# Designing a nanobody against a Phyllobacteriaceae toxin

The target is a toxin from Phyllobacteriaceae, possibly one domain of it: MAHRIRLRPRARADMLDIWKYVAAENERAAEKIIARINDVFLLLASEPEAGRRRSELSEGLRSFPAGSYVVFYEVREKTVDIVRVVSGYRDITGDLMNE

The starting binder is a 125-residue nanobody: QVQLVESGGGVVQPGRSLRLSCAASGSISSFKRLGWYRQAPGKQRELVASIFNRTGRINYADSVKGRFTISRDNSKNTMYLQMNSLKPEDTAVYYCYALSATTIGGGDFDVYDYWGQGTQVTVSS

Predicted starting complex, target first:
């Protein structure tokens, strides 16, 4: 069964921001964290219900850790929508979903 | 196309061991994830053990940690599950699993699952 991983526009921006932030000090470390986050996306394609429900932030939202980052996503029929990828140290509120 | 074929299942007494094998018709080094799932009657299929090929990172379900060991031999295109100290609750059909992915631009992926036919493991006195 094929699934698709789709990054919403803000999640794509998040990934670029993470790369820029980490790469300013160490490009290899930036590559490694991006690759680890991508591995989590691939896990969620096969285990879409592995993430913790985050209904307090938005209906249908789930989260899953990726090192020091947190992946927020929603499950569609044959697609895992990546909503956000943010630092685990960030204060996570409903504003996260308002772009 | 990749075919996955499990072997090594059977009926054993509690406390005994079994070794499952999964032979692939193609190179297992090309997949992103490899693993074993199991399904007991009336229950949902659950992850037992997996390997991320990029890093070699291994994950186990809590119910099997310390008893089961996943491994692979890329030269033989075969993945293994060593199951020690088997319990009746380990009774299930065991499936080998592989995941591949194709990037499709913008950070998106198409993801493909491959499943074996399953091999029955029954732990009973």
């Amino acid at each position: 069964m094929a699934h698709r991983i789709r990054l919403r526009p803000r999640a794509r921006a998040d990934m670029l921001d993470i790369w820029k932030y980490v790469a300013a000090e160490n490009e290899r470390a930036a590559e490694k964290i991006i690759a680890r986050i991508n591995d989590v996306f691939l896990l969620l394609a096969s285990e879409p219900e592995a993430g913790r429900r985050r209904s307090e932030l938005s209906e249908g939202l789930r989260s899953f850790p990726a090192g020091s980052y947190v992946v927020f996503y929603e499950v569609r029929e044959k697609t895992v929508d990546i909503v956000r990828v943010v630092s685990g140290y960030r204060d996570i509120t409903g504003d996260l979903m308002n772009e | 196309q990749v075919q996955l074929v499990e072997s090594g299942g059977g009926v054993v007494q509690p406390g005994r061991s079994l070794r499952l094998s999964c032979a692939a018709s193609g190179s297992i080094s090309s997949f992103k994830r490899l693993g074993w799932y199991r399904q007991a009657p009336g229950k949902q299929r659950e992850l037992v053990a997996s390997i991320f090929n990029r890093t070699g990172r291994i994950n186990y379900a809590d119910s099997v940690k310390g008893r089961f060991t996943i491994s692979r031999d890329n030269s033989k295109n075969t993945m293994y599950l060593q199951m020690n100290s088997l319990k009746p609750e380990d009774t299930a059909v065991y499936y080998c699993y592989a995941l591949s992915a194709t990037t499709i631009g913008g950070g998106d992926f198409d993801v493909y699952d491959y499943w074996g036919q399953g091999t029955q493991v029954t732990v009973s006195s």

The site has two main parts. The nanobody's CDR3 pairs with a target strand running from Ala2 to Leu7 and reaches nearby Arg12. Its other CDRs and framework meet a target helix bearing Asp39, Leu42, Leu43 and Ser46, followed by Glu47. Numbering is sequential along each chain, without an antibody scheme.

All structures and binding effects here are computed, and none has been checked by experiment. Each candidate carries mutations in the nanobody and is compared with the reference, the best design so far.

## Phe52 to Leu, Tyr97 to Phe

Predicted affinity falls. In CDR2, Leu52 still rests against target Asp39, but CDR3's Phe97, lacking the hydroxyl, loses steady contact with target Ser46. Either mutation could be responsible.

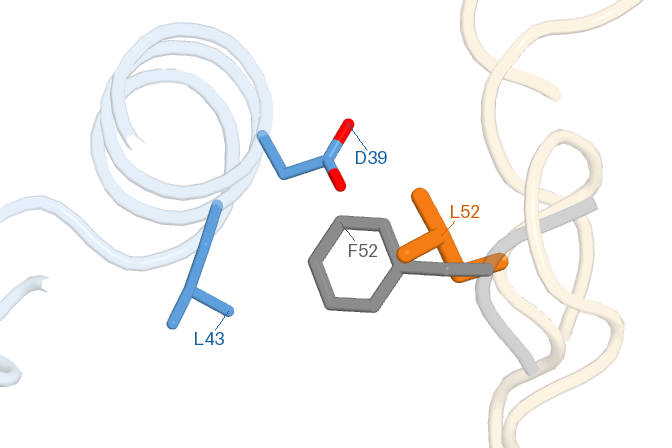
Phe52 to Leu near target Asp39 and Leu43, with the old side chain gray, the new one orange and target residues blue. These views use one predicted model apiece and draw its polar contacts as dashes; the text follows the consensus of the predictions, so the two can differ.

## Asp108 to Glu, Phe109 to Glu

This CDR3 pair is predicted to weaken binding. Asp108 forms a salt bridge with target Arg12 and a hydrogen bond to the target's Leu7 backbone; the longer Glu gives up both and pairs with target Arg4. Glu109 keeps the backbone bond to target Ile5 but loses the ring's packing against Ile5, Asn38 and Leu42.

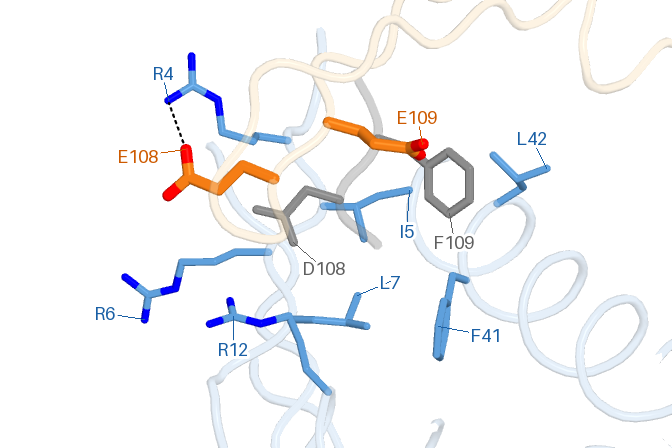
Asp108 to Glu and Phe109 to Glu beside target Arg4, Ile5, Arg12 and Leu42.

## Leu99 to Tyr, Gly106 to Pro

The candidate scores far below the reference and has no reliable bound model. Originally, Leu99 meets target Leu42 and the Gly106 backbone bonds to target Arg12. Tyrosine may crowd the helix, or proline may restrict CDR3.

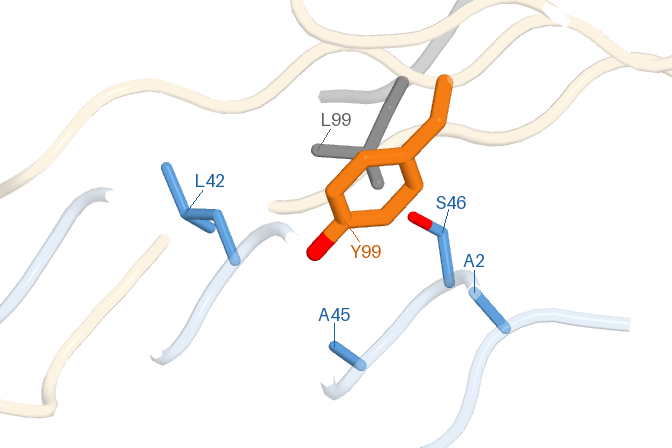
Leu99 to Tyr near target Leu42, Ala45 and Ser46.

## Phe52 to Tyr, Ala101 to Leu, Tyr112 to Trp

The modelled interface deteriorates sharply, leaving the binder's placement uncertain. The original residues lie by target Asp39, Leu42 and Ala2, respectively. Every replacement is larger, so crowding is plausible.

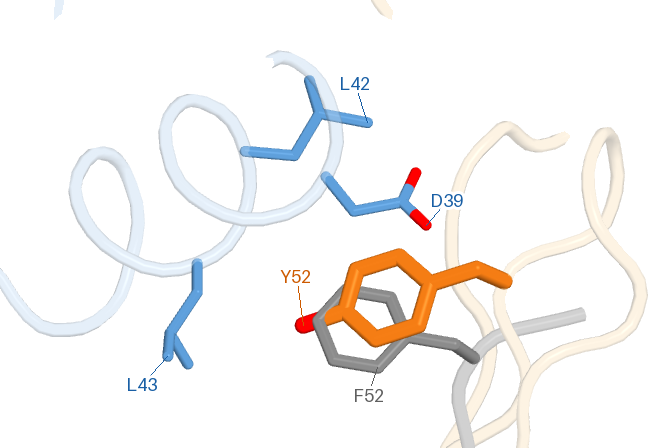
Phe52 to Tyr near target Asp39, Leu42 and Leu43.

## Ala101 to Tyr, Asp110 to Gln

Predicted affinity falls steeply, and no dependable complex emerges. Tyrosine adds bulk where Ala101 only grazes target Leu42, while glutamine removes the charge that pairs Asp110 with target Arg4.

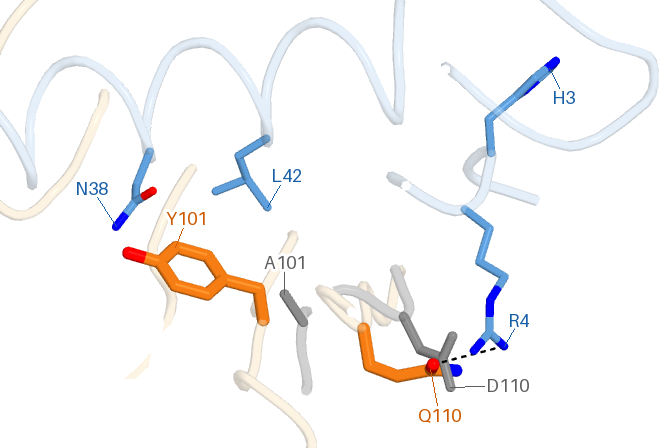
Ala101 to Tyr and Asp110 to Gln near target Arg4, Asn38 and Leu42.

## Arg54 to Asn, Asp108 to Gln, Val111 to Glu

This candidate is predicted to bind much more weakly, with no settled orientation. It removes the charges that pair with target Asp39 and Arg12. It also puts a carboxylate where Val111 nestles against target His3 and Ala45, probably a costly place to bury charge.

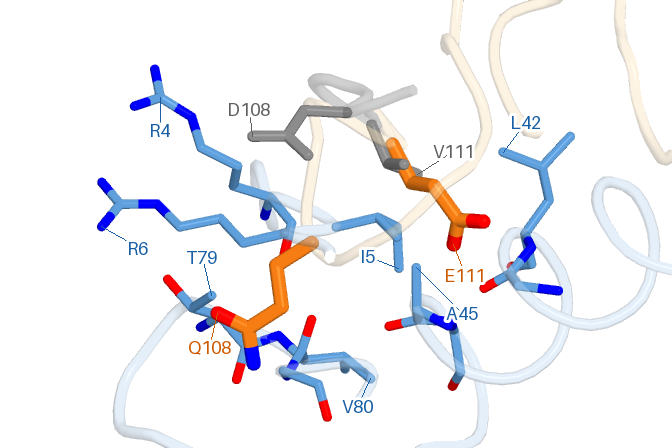
Val111 to Glu and Asp108 to Gln, overlaid on the earlier pose near target Arg4, Arg6 and Ala45.

## Arg57 to Tyr, Ala101 to Gly

The candidate scores below the reference. Replacing Arg57 removes a positive charge close to target Arg36, which might seem helpful. However, Tyr57 only brushes target Asp39, Gly101 has no steady contact, and the binder's Arg54 loses its salt bridge to Asp39.

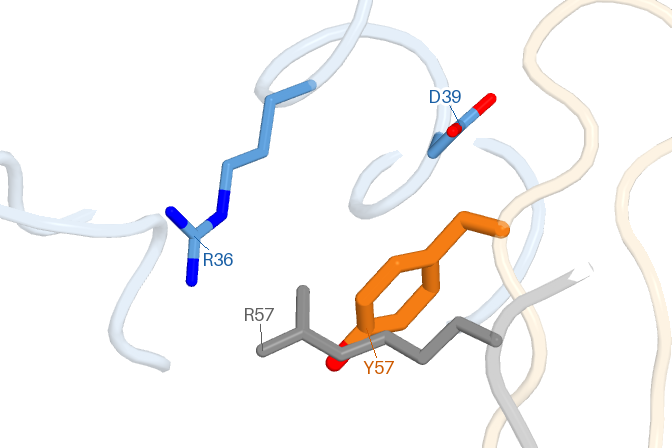
Arg57 to Tyr near target Arg36 and Asp39.

## Gly107 to Tyr

This single mutation is predicted to weaken binding greatly, and the complex cannot be modelled with confidence. Gly107 lies lightly against target Leu7. In this version of CDR3, a large ring may lack room or disturb the backbone.

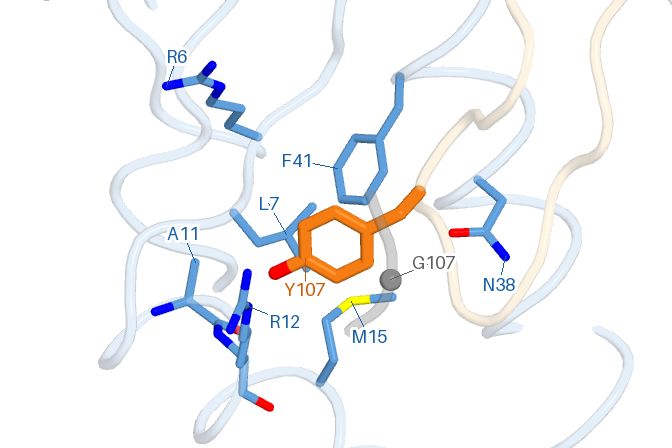
Gly107 to Tyr, overlaid on the earlier pose near target Leu7, Met15 and Phe41.

## Phe109 to Gln

Predicted affinity rises, and this candidate becomes the reference. Gln109 keeps the backbone bond and packing with target Ile5, gives up target Leu42, and gains a hydrogen bond to target Asn38. A neutral amide plausibly suits this partly polar spot better than a ring. In CDR2, Thr55 now bonds to target Asp39 as Arg54's salt bridge lapses.

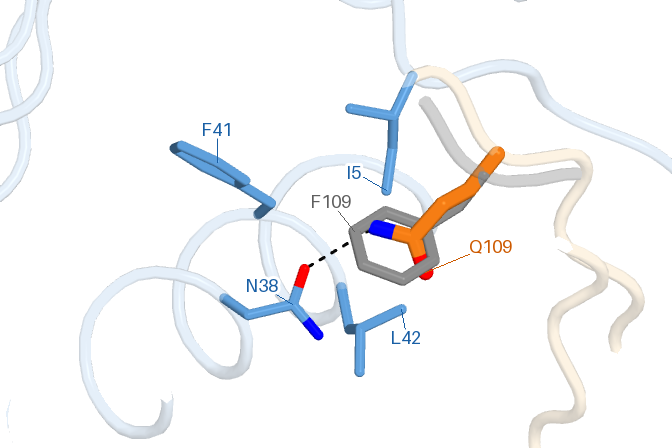
Phe109 to Gln among target Ile5, Asn38, Phe41 and Leu42.

## Arg33 to Met, Arg54 to Ser, Gln109 to Glu

The modelled interface deteriorates. Met33 in CDR1 cannot keep arginine's hydrogen bond to target Ser46, and Ser54 loses the packing with target Ala35. Glu109 retains only its backbone bond to target Ile5. Unlike glutamine, its charged side chain cannot donate a hydrogen bond, which may explain the lost link to target Asn38.

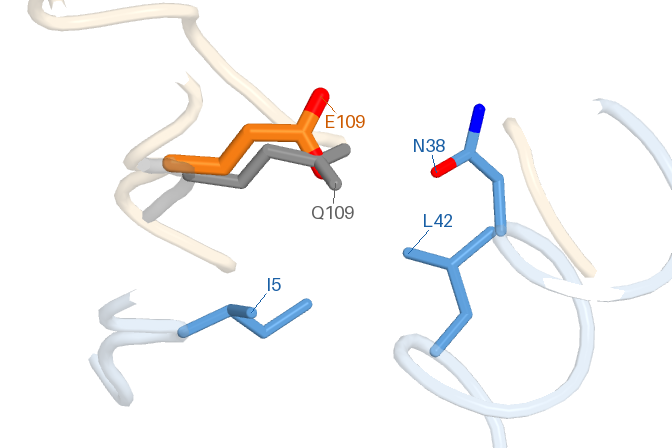
Gln109 to Glu near target Ile5, Asn38 and Leu42.

## Phe52 to His, Arg54 to Phe, Tyr112 to Leu

The candidate scores far below the reference, without a trustworthy bound structure. The mutations alter contacts with target Asp39, Ala35 and Ala2 at once, so the cause cannot be singled out.

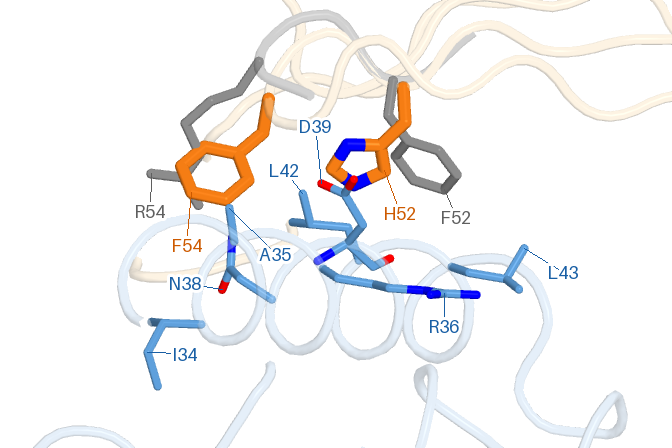
Phe52 to His and Arg54 to Phe, overlaid on the earlier pose near target Ala35, Asp39 and Leu43.

## Phe52 to Tyr, Arg57 to Asp

Binding is predicted to weaken. Asp57 could in principle attract target Arg36, but this short side chain makes no steady contact. Tyr52 stays against target Asp39, while the binder's Thr55 loses its hydrogen bond to that residue.

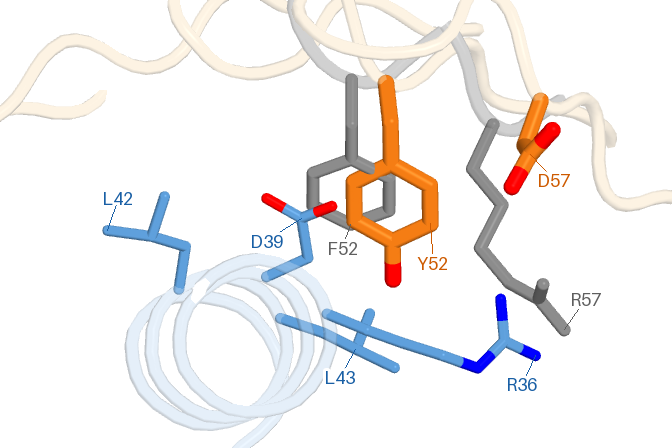
Phe52 to Tyr and Arg57 to Asp near target Arg36 and Asp39.

## Arg33 to Tyr, Asn53 to Ser, Gln109 to Leu

Predicted affinity falls sharply. Leu109 keeps target Ile5 but cannot hydrogen-bond to Asn38. Tyr33 exchanges the bond to target Ser46 for contact with Leu43, and position 53 stays off the target. The binder's Leu99 also loses target Leu42, so the damage may be distributed.

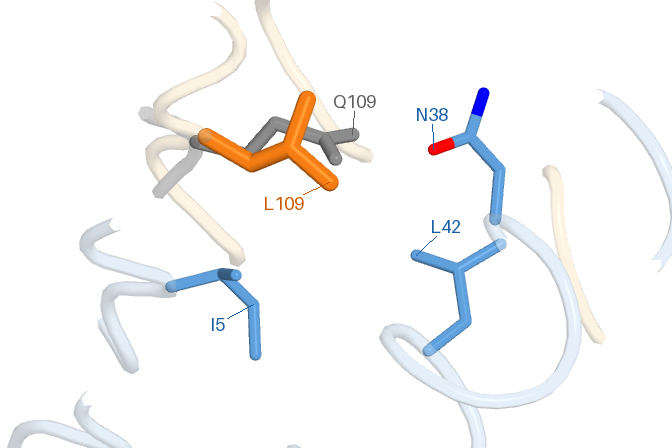
Gln109 to Leu near target Ile5, Asn38 and Leu42.

## Thr55 to Ile, Leu99 to Asn, Ile104 to Glu

The modelled interface deteriorates severely, and the binding mode becomes uncertain. Isoleucine lacks the hydroxyl with which Thr55 can bond to target Asp39. Polar residues also replace the hydrocarbon side chains lying against target Leu42 and Arg4.

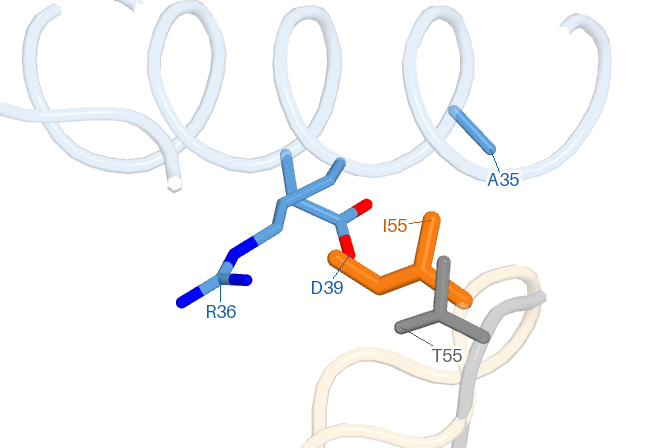
Thr55 to Ile, overlaid on the earlier pose near target Ala35, Arg36 and Asp39.

## Ala101 to Ser, Gly107 to Tyr

This pair is predicted to bind more tightly and is carried forward. Tyr107 settles among target Leu7, Met15, Ile34 and Phe41, a hydrophobic patch well suited to a ring. Ser101, like alanine, only skims target Leu42. CDR3 adjusts: Asp110 switches from target Arg4 to Arg6, and Gly106 releases target Arg12.

The same tyrosine scored far below the starting design. Its surroundings now include Gln109 and Ser101, and either may help accommodate it.

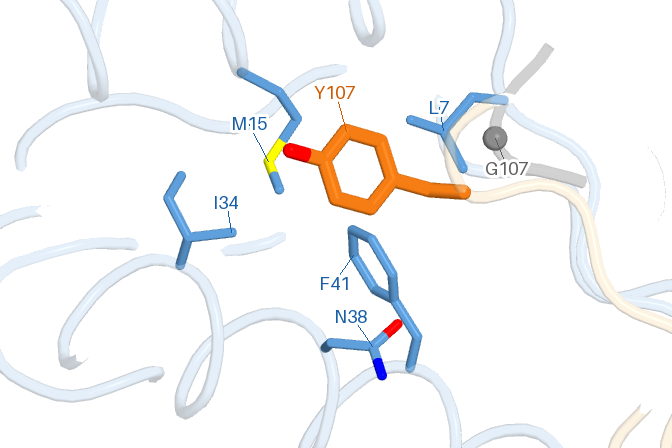
Gly107 to Tyr among target Leu7, Met15, Ile34 and Phe41.

## Arg33 to Leu, Ile58 to Pro, Asp113 to Glu

The modelled interface improves, making this the new reference. Leu33 trades the hydrogen bond to target Ser46 for a hydrophobic contact with Leu43. Pro58 has no steady target contact, and Glu113 makes only glancing ones. Framework Tyr37 gains a bond to the target's Ser46 backbone, and Arg54 again replaces Thr55 as the partner of target Asp39. No single mutation can be credited.

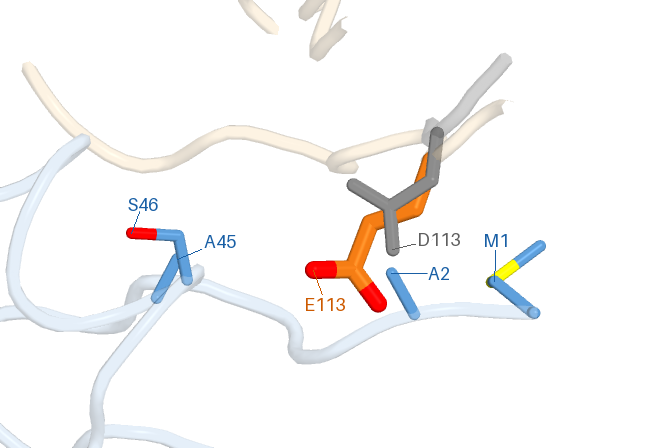
Asp113 to Glu near target Met1, Ala2, Ala45 and Ser46.

## Phe52 to Ile, Arg57 to Met

Predicted affinity is essentially unchanged, so the reference stays. Ile52 keeps target Asp39 but loses Leu43. Met57 removes the like charge near target Arg36 without making a steady contact. Small gains and losses may cancel.

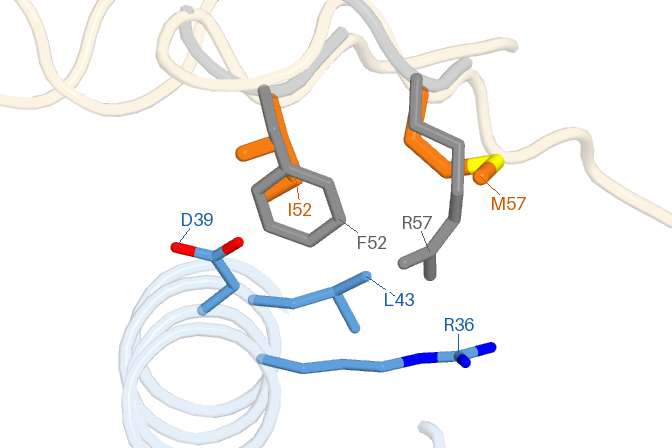
Phe52 to Ile and Arg57 to Met near target Arg36, Asp39 and Leu43.

## Tyr107 to Val

The candidate scores far below the reference. Valine loses target Met15 and Ile34 and only just reaches Leu7, while the binder's Val111 loses its backbone bond to target His3. This isolated mutation suggests that, in the present loop, the large ring anchors CDR3.

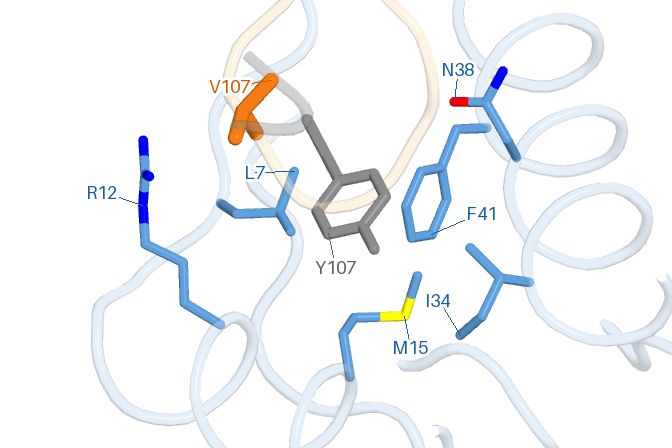
Tyr107 to Val near target Leu7, Met15, Ile34 and Phe41.

## The final design and what the target wants

The best design carries Leu33, Pro58, Ser101, Tyr107, Gln109 and Glu113. It is predicted to bind far more tightly than the start, with a confidently modelled interface.

Its sequence is: QVQLVESGGGVVQPGRSLRLSCAASGSISSFKLLGWYRQAPGKQRELVASIFNRTGRPNYADSVKGRFTISRDNSKNTMYLQMNSLKPEDTAVYYCYALSSTTIGGYDQDVYEYWGQGTQVTVSS

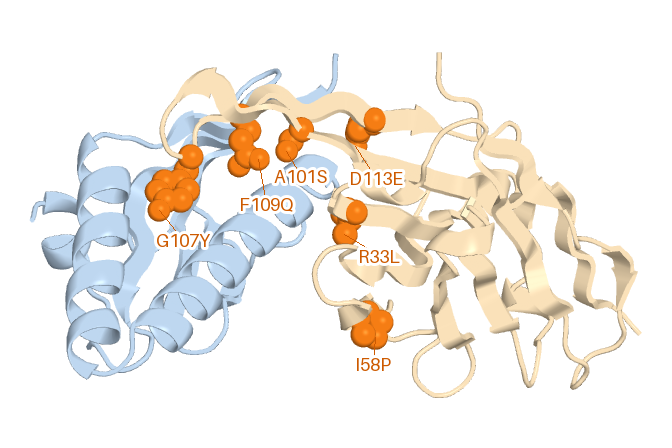
The final complex, with the target pale blue, the binder pale orange and side chains that differ from the start as orange spheres.

The predictions favor a CDR3 whose backbone pairs with target Ile5 and His3 through positions 109 and 111. They support a neutral amide at 109 for target Asn38 and, in the loop carrying Gln109 and Ser101, a large aromatic at 107 for target Leu7, Met15 and Ile34.

Less directly, they favor a short acid at 108 for target Arg12, a small hydrophobic residue at 111, and a hydrogen-bonding or positive CDR2 partner for target Asp39. Nonpolar residues at 33, 52 and 99 cover target Leu42 and Leu43, while Tyr37 bonds to target Glu47.

Combined mutations suggest avoiding Glu or Leu at 109, bulk at 101, and replacement of Asp108 or Leu99. Removing the like charge at 57 brings no predicted gain in any combination tried.